Mutations in an antibody Fv directed at a Halobacillus PqqD family chaperone

A tryptophan on a strand stands out in the largely helical, glutamate-rich site studied here. The target is a PqqD family peptide modification chaperone from Halobacillus, possibly a single domain of it, and the binder is an antibody Fv. All structures and binding effects are computed rather than measured.

Target sequence: MRPLLKRKKQYEVVEMDKEWMVLDLEAYTITTLNEVGSFCWSILHEDKSLEDMVEMVAEEYRMEPRDVEHDVTLFINKMKHVGLIEHVS

Starting design: VH: EVKLVESGGGLVKPGGSLKLSCAASGFDLQYYHMSWIRQTPEKRLEWVATIASMTQATYYPDSVKGRFTISKDNARNTLYLQMSSLRSGDTALYYCTRPSVTTAGIDVWGQGTTVTVSS VL: DVLMTQTPLSLPVSLGDQASISCRSSQSLLTSNGVNRLEWYLQKPGQSPKLLIYKASNRASGVPDRFSGSGSGTDFTLKISRVEAEDLGVYYCFQRLYGTYTFGSGTKLEIK

Predicted complex (target, then binder):
Amino acid sequence: MRPLLKRKKQYEVVEMDKEWMVLDLEAYTITTLNEVGSFCWSILHEDKSLEDMVEMVAEEYRMEPRDVEHDVTLFINKMKHVGLIEHVS
Amino acid sequence: EVKLVESGGGLVKPGGSLKLSCAASGFDLQYYHMSWIRQTPEKRLEWVATIASMTQATYYPDSVKGRFTISKDNARNTLYLQMSSLRSGDTALYYCTRPSVTTAGIDVWGQGTTVTVSS
Amino acid sequence: DVLMTQTPLSLPVSLGDQASISCRSSQSLLTSNGVNRLEWYLQKPGQSPKLLIYKASNRASGVPDRFSGSGSGTDFTLKISRVEAEDLGVYYCFQRLYGTYTFGSGTKLEIK
């Protein structure tokens, strides 16, 4: 079973070149994402498993899945920590 | 319903130019890799261009590199293929295509638009 | 570029027969996470190609279980256990390794 991840709610996004800021207008917070993080956030427009996200990042950047898995995992942990994504129950 | 509709094909002389369009509906173009794939009169399938979803990086085989440009307009949900320096070998039915998010496969194909390069 | 060699080019069969189509790549299609970036498509007359198999062995949604894909690395096979009239058309293998794409030359499945 591959648990899915989702955005907790709808957020506003400010895109500056390849880097995004995710705005939580209810909590009054701003989360800044680097290029890879911004891509990961964008693909969560639909619910995704970790494995799906790794494959999509690997395809976008033309890398081996193993070479991106760590960065995708760090993104997920950061976004869960700041309260922007959650597991689908 | 997810749908891709190509247009802009036609007859063009060698050395000429043509711009193909692909109107997407039922999904948001910005979240997907999009590709142009052509089918020659001999029924061979040839990939000709890809544009990555968010980075918008473009990729081409050597056979069309420098002559074809893929682009997209996310606001209009439309994919383009600008073709220049056309040759008789570019004669084909051009498909607009979208890879599936869950399979890494190409699960959506348009009906195609025909380009004929003839003197 | 990755070359894809597909055999046979024409495959005449009787309805109910098993059919087998081979595809070989010039380099391994197996990624570091154990995924083969190899797909199979069927194009029926007058239609666009349709996905049958992805990741070498997974059937796409709505594809009958008489279709099966196998193989890894450089050698891949599509089998049809009992050919039906709706299965006739041209079969293509396709590699999708990291943004460069190559189709096999096609195998025409036809009634002998």

Binder residues carry the prefix H: or L: for the heavy or light chain, and unprefixed residues belong to the target. Numbering is sequential along each chain. Each round mutates the incumbent, the best design so far.

In round 1, should the binder carry H:serine 53 to threonine and L:asparagine 33 to methionine, its affinity is predicted to fall. Initially H:Ser53 hydrogen-bonds to Glu60 through both backbone and side chain, while L:Asn33 rests against Pro65. The mutant cannot be placed reliably on the target, so neither mutation can be singled out. The starting design remains the incumbent.

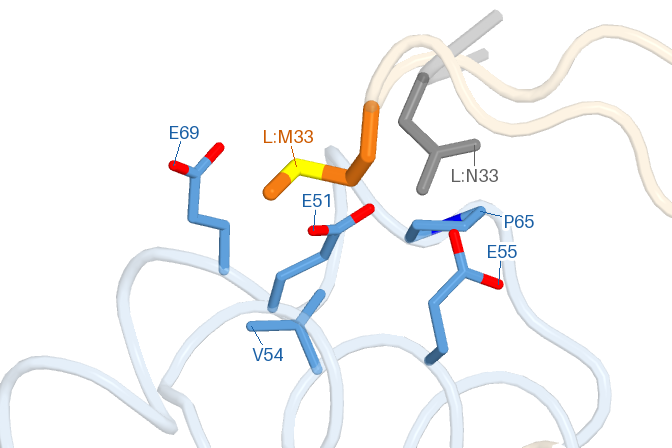
L:asparagine 33 to methionine near Glu55 and Pro65, with the old side chain in gray, the new one in orange and target residues in blue. The close-ups each come from a single predicted structure, whose polar contacts are dashed; a bond that most other predictions lack is treated as absent in the text.

Round 2 sets L:arginine 37 to tyrosine against the incumbent, and predicted binding is weaker. L:Arg37, in CDR-L1, forms a salt bridge with Glu59 that a neutral tyrosine cannot reproduce. Loss of that charge is a plausible cause, although the mutant's binding geometry is uncertain. The arginine stays.

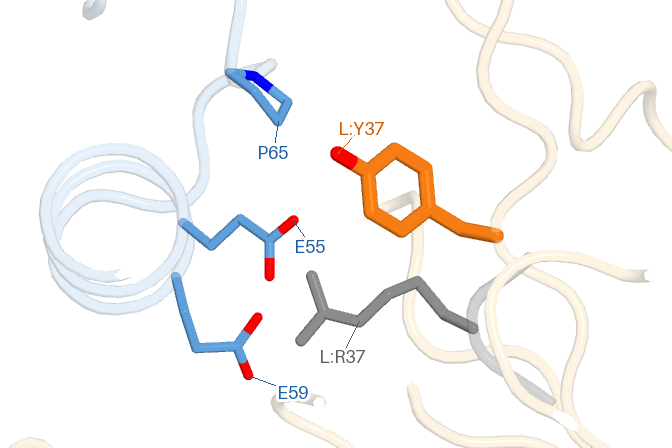
L:arginine 37 to tyrosine, with Glu55, Glu59 and Pro65.

The round 3 mutant, H:glutamine 30 to arginine with H:methionine 54 to phenylalanine, is predicted to be strongly affinity-enhancing. H:Gln30 has no stable partner, whereas H:Arg30 forms a salt bridge with Glu15. In CDR-H2, H:Met54 lies against Trp20, Phe39 and Ser42. H:Phe54 keeps both aromatic neighbours and the backbone hydrogen bond to Glu60, and trades Ser42 for Lys18, Glu35 and Ser38. Either mutation could contribute to the gain, which comes despite L:Tyr98 losing its packing against Arg62 and Met63. Both are carried forward.

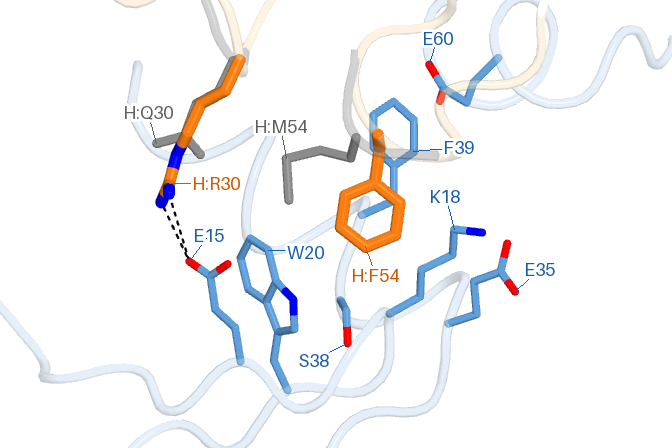
H:methionine 54 to phenylalanine and H:glutamine 30 to arginine, with Glu15, Lys18, Trp20, Ser38 and Phe39.

All told, the H:tyrosine 31 to phenylalanine variant of round 4 is expected to bind about as well as the incumbent. This CDR-H1 tyrosine touches Ser42 and His45, while phenylalanine keeps only His45. The hydroxyl and the Ser42 contact therefore appear to add little. The mutation is not adopted.

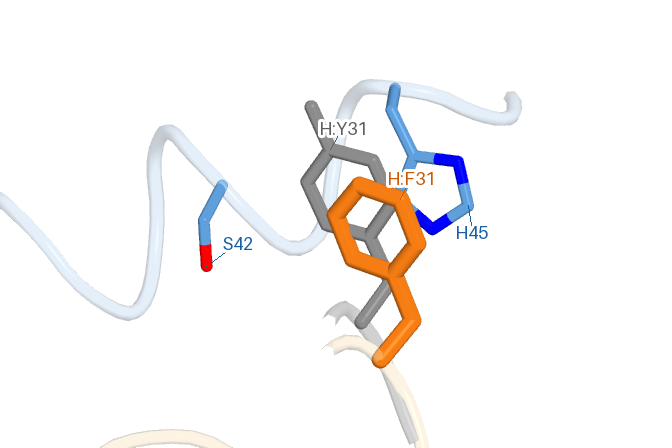
H:tyrosine 31 to phenylalanine, with Ser42 and His45.

In round 5, the pairing of L:tyrosine 98 to serine and L:tyrosine 101 to phenylalanine underperforms the incumbent in predicted binding. L:Tyr98, in CDR-L3, hydrogen-bonds to Glu64 and, through its backbone, to Arg62, whereas serine only grazes Arg62. L:Phe101 loses the tyrosine's marginal contact with Glu59. The more visible loss is at L:98, but the effects are not separated. Both tyrosines stay.

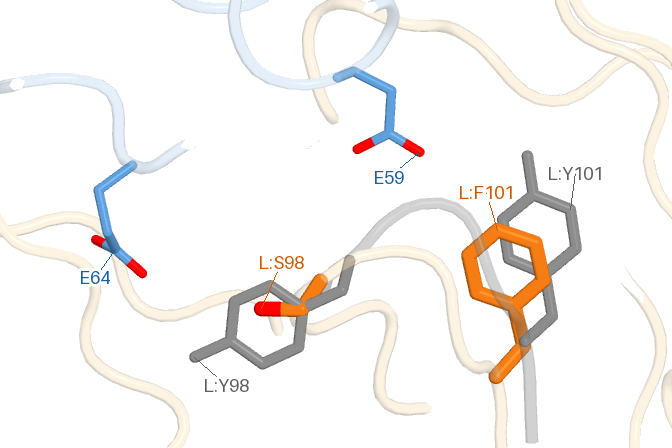
L:tyrosine 98 to serine and L:tyrosine 101 to phenylalanine, with Glu59 and Glu64.

With H:threonine 103 to alanine in round 6, the binder is predicted to hold the target more tightly. The CDR-H3 threonine makes no lasting contact, and alanine only brushes Glu55, so the contacts do not explain the gain. A smaller side chain may let the loop settle more easily. H:Ala103 joins the incumbent.

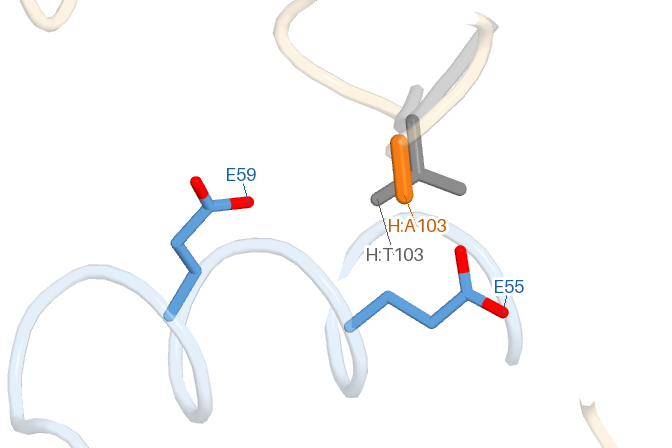
H:threonine 103 to alanine, with Glu55 and Glu59.

Should the binder carry the round 7 mutations, H:glutamine 56 to glycine and L:threonine 31 to leucine, its affinity is expected to rise. Position H:56 skims Glu60 before and after. L:Leu31 lies against Pro65 as the threonine does, and its larger nonpolar surface may suit the proline ring better. Elsewhere, L:Tyr98 gains a hydrogen bond to the Met63 backbone and stops packing against Glu64, while H:Ser53 loses its backbone bond to Glu60. Neither mutation can be credited alone, and both are kept.

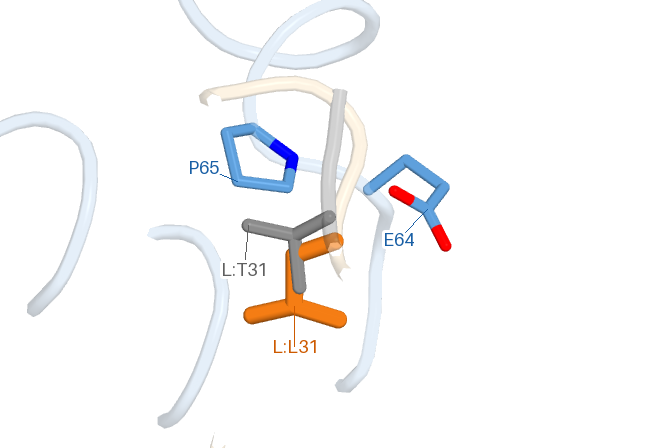
L:threonine 31 to leucine, with Glu64 and Pro65.

Round 8 compares L:asparagine 33 to glutamine plus L:tyrosine 98 to arginine with the incumbent, and modelled binding is far weaker. L:Gln33 still meets Pro65 but lacks the asparagine's hydrogen bond to Glu55. In the incumbent, L:Tyr98 spreads across Ala58, Glu59, Arg62 and Met63, with backbone-mediated hydrogen bonds to the last two. Arginine gains a salt bridge with Glu64 but gives up those bonds and the Ala58 and Glu59 contacts, and L:Ser32 loses its bond to Arg66. The new charge pair apparently cannot compensate, and both mutations are dropped.

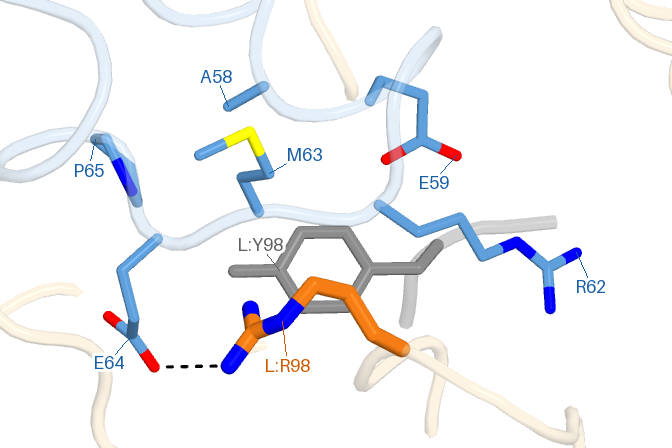
L:tyrosine 98 to arginine, with Ala58, Glu59, Arg62, Met63 and Glu64.

The round 9 mutant, H:phenylalanine 54 to methionine, is computed to be strongly affinity-reducing. This reversion isolates one mutation from round 3. Methionine retains Trp20, Ser38, Phe39 and the backbone bond to Glu60, but no longer packs against Lys18 or Glu60. L:Tyr98 also shifts away from Ala58 and Glu59, and L:Lys55 approaches the like-charged Arg2. A broad, rigid ring probably fills this aromatic patch better than a flexible chain. H:Phe54 stays.

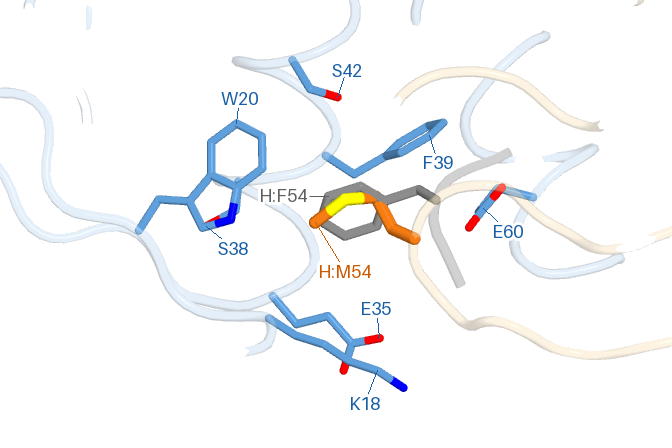
H:phenylalanine 54 to methionine, with Lys18, Trp20, Ser38, Phe39 and Glu60.

Taken as a whole, the round 10 variant, H:tyrosine 31 to arginine with L:tyrosine 98 to proline, is predicted to bind much more weakly. H:Arg31 keeps the His45 contact and adds a hydrogen bond to it, but neighbouring H:Arg30 loses its salt bridge with Glu15. Proline, which lacks both an aromatic ring and a backbone NH, retains only the packing against Arg62, although the L:Gly99 backbone takes over a hydrogen bond to that residue. Either site could be responsible, and the incumbent stands.

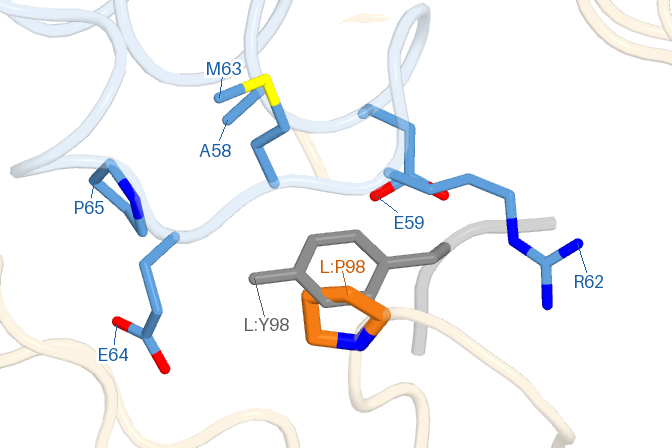
L:tyrosine 98 to proline, with Ala58, Glu59, Arg62 and Met63.

In round 11, the single mutation L:arginine 37 to isoleucine underperforms the incumbent by a wide predicted margin. The salt bridge with Glu59 disappears, and isoleucine finds no stable partner. H:His33 exchanges its packing against Glu59 and Glu60 for a hydrogen bond to Glu59. Together with round 2, this suggests that the position needs a positive charge that neither aromatic nor aliphatic bulk replaces. The arginine is retained.

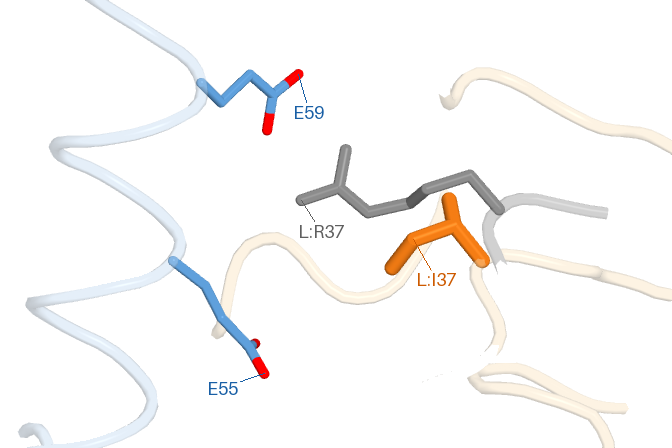
L:arginine 37 to isoleucine, with Glu55 and Glu59.

With H:serine 53 to aspartate and H:tyrosine 59 to phenylalanine in round 12, the binder is expected to hold the target far less tightly. H:Ser53 hydrogen-bonds to Glu60, whereas aspartate touches Phe39 and places a negative charge beside that glutamate. H:Phe59 rests against Arg62 just as the tyrosine does. Charge repulsion is the likelier cause, though the aspartate is not tested alone. Neither mutation is kept.

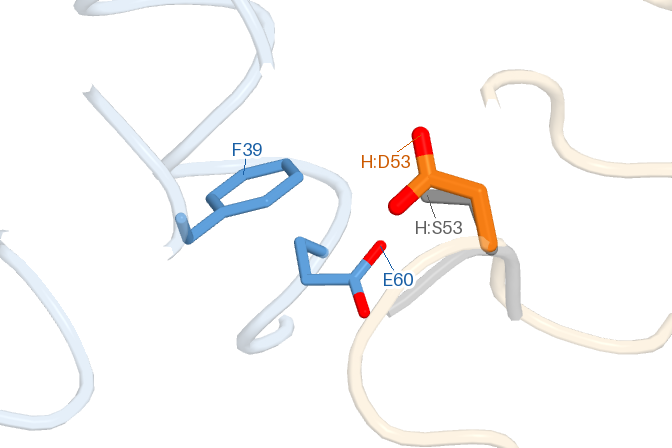
H:serine 53 to aspartate, with Phe39 and Glu60.

In round 13, should the binder carry H:phenylalanine 54 to valine and L:arginine 96 to tyrosine, its affinity is predicted to fall sharply. The short valine reaches only Trp20 and Phe39, losing Lys18, Ser38 and Glu60, including the backbone hydrogen bond. L:Tyr96 makes only a glancing contact with Glu59, where arginine forms a salt bridge. Both losses plausibly matter, and new contacts from H:Tyr32 to His45 and Glu46 do not appear to offset them. The incumbent is unchanged.

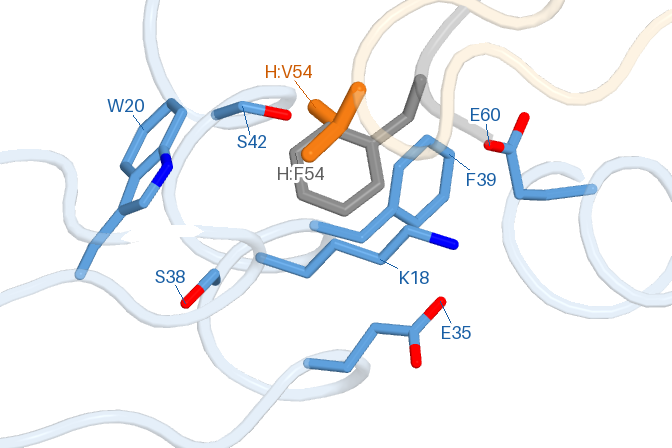
H:phenylalanine 54 to valine, with Lys18, Trp20, Ser38, Phe39 and Glu60.

Round 14 weighs H:arginine 30 to leucine against the incumbent, and computed binding is weaker. The salt bridge with Glu15 is lost, and leucine makes no persistent contact in its place. L:Tyr98 also trades its Ala58 and Glu59 contacts and its Met63 hydrogen bond for a bond to Glu64. The result suggests that the arginine introduced in round 3 contributes on its own account, and it stays.

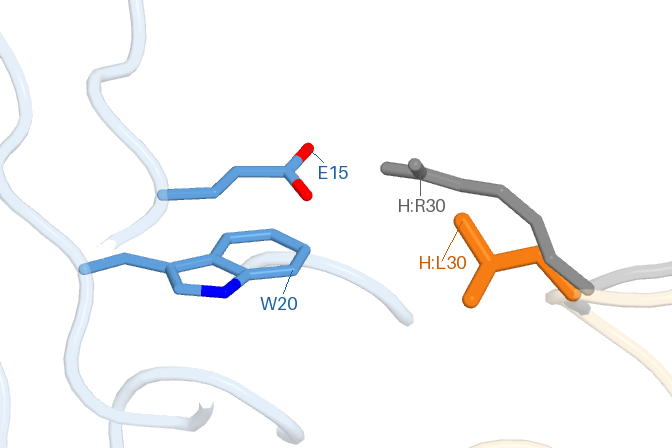
H:arginine 30 to leucine, with Glu15 and Trp20.

The round 15 mutant, H:tyrosine 31 to leucine with L:tyrosine 98 to aspartate, is modelled as strongly affinity-reducing. H:Leu31 preserves the contact with His45. L:Asp98 keeps only the backbone hydrogen bond to Arg62, losing all of the tyrosine's packing and its bond to Met63. A short acidic side chain probably suits this glutamate-flanked surface poorly, although the leucine may share responsibility. Neither mutation is adopted.

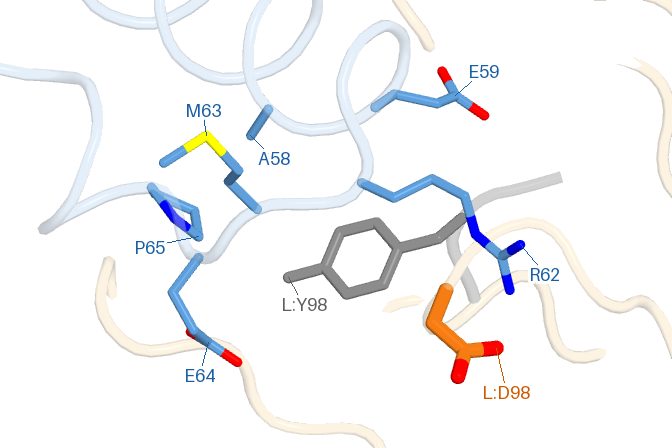
L:tyrosine 98 to aspartate, with Glu59, Arg62, Met63 and Glu64.

The best design overall is the incumbent from round 7, which has a confidently modelled interface and is predicted to bind far better than the start. It carries H:Arg30, H:Phe54, H:Gly56, H:Ala103 and L:Leu31.

Final design: VH: EVKLVESGGGLVKPGGSLKLSCAASGFDLRYYHMSWIRQTPEKRLEWVATIASFTGATYYPDSVKGRFTISKDNARNTLYLQMSSLRSGDTALYYCTRPSVTAAGIDVWGQGTTVTVSS VL: DVLMTQTPLSLPVSLGDQASISCRSSQSLLLSNGVNRLEWYLQKPGQSPKLLIYKASNRASGVPDRFSGSGSGTDFTLKISRVEAEDLGVYYCFQRLYGTYTFGSGTKLEIK

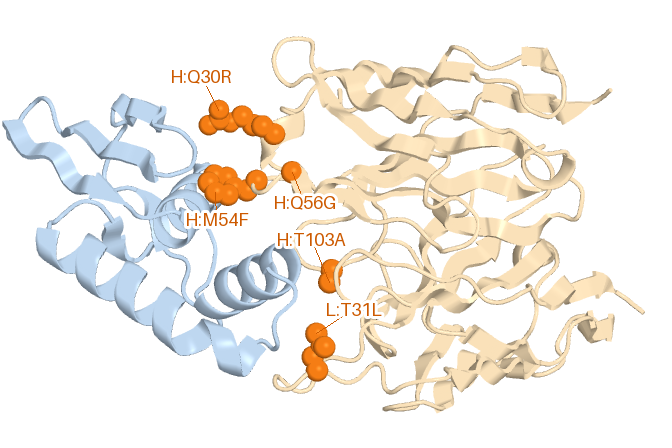
The final complex, with the target in pale blue, the binder in pale orange and the side chains that differ from the start as orange spheres.

Against this target, the predictions favor an aromatic ring at H:54, lying against Trp20 and Phe39, and arginines at L:37 and H:30, paired with Glu59 and Glu15 respectively. Single mutations support all three choices, as well as alanine over threonine at H:103. Less directly, paired mutations point to a second arginine facing Glu59 at L:96, a small neutral hydrogen-bond donor facing Glu60 at H:53, and a tyrosine at L:98 spanning Ala58, Glu59, Arg62 and Met63. H:Gly56 and L:Leu31 are favored as a pair, while H:31 accepts either tyrosine or phenylalanine beside His45. The predictions argue against removing the positive charges that meet the target's glutamates, placing acidic side chains beside those glutamates, or giving up the rings at H:54 and L:98.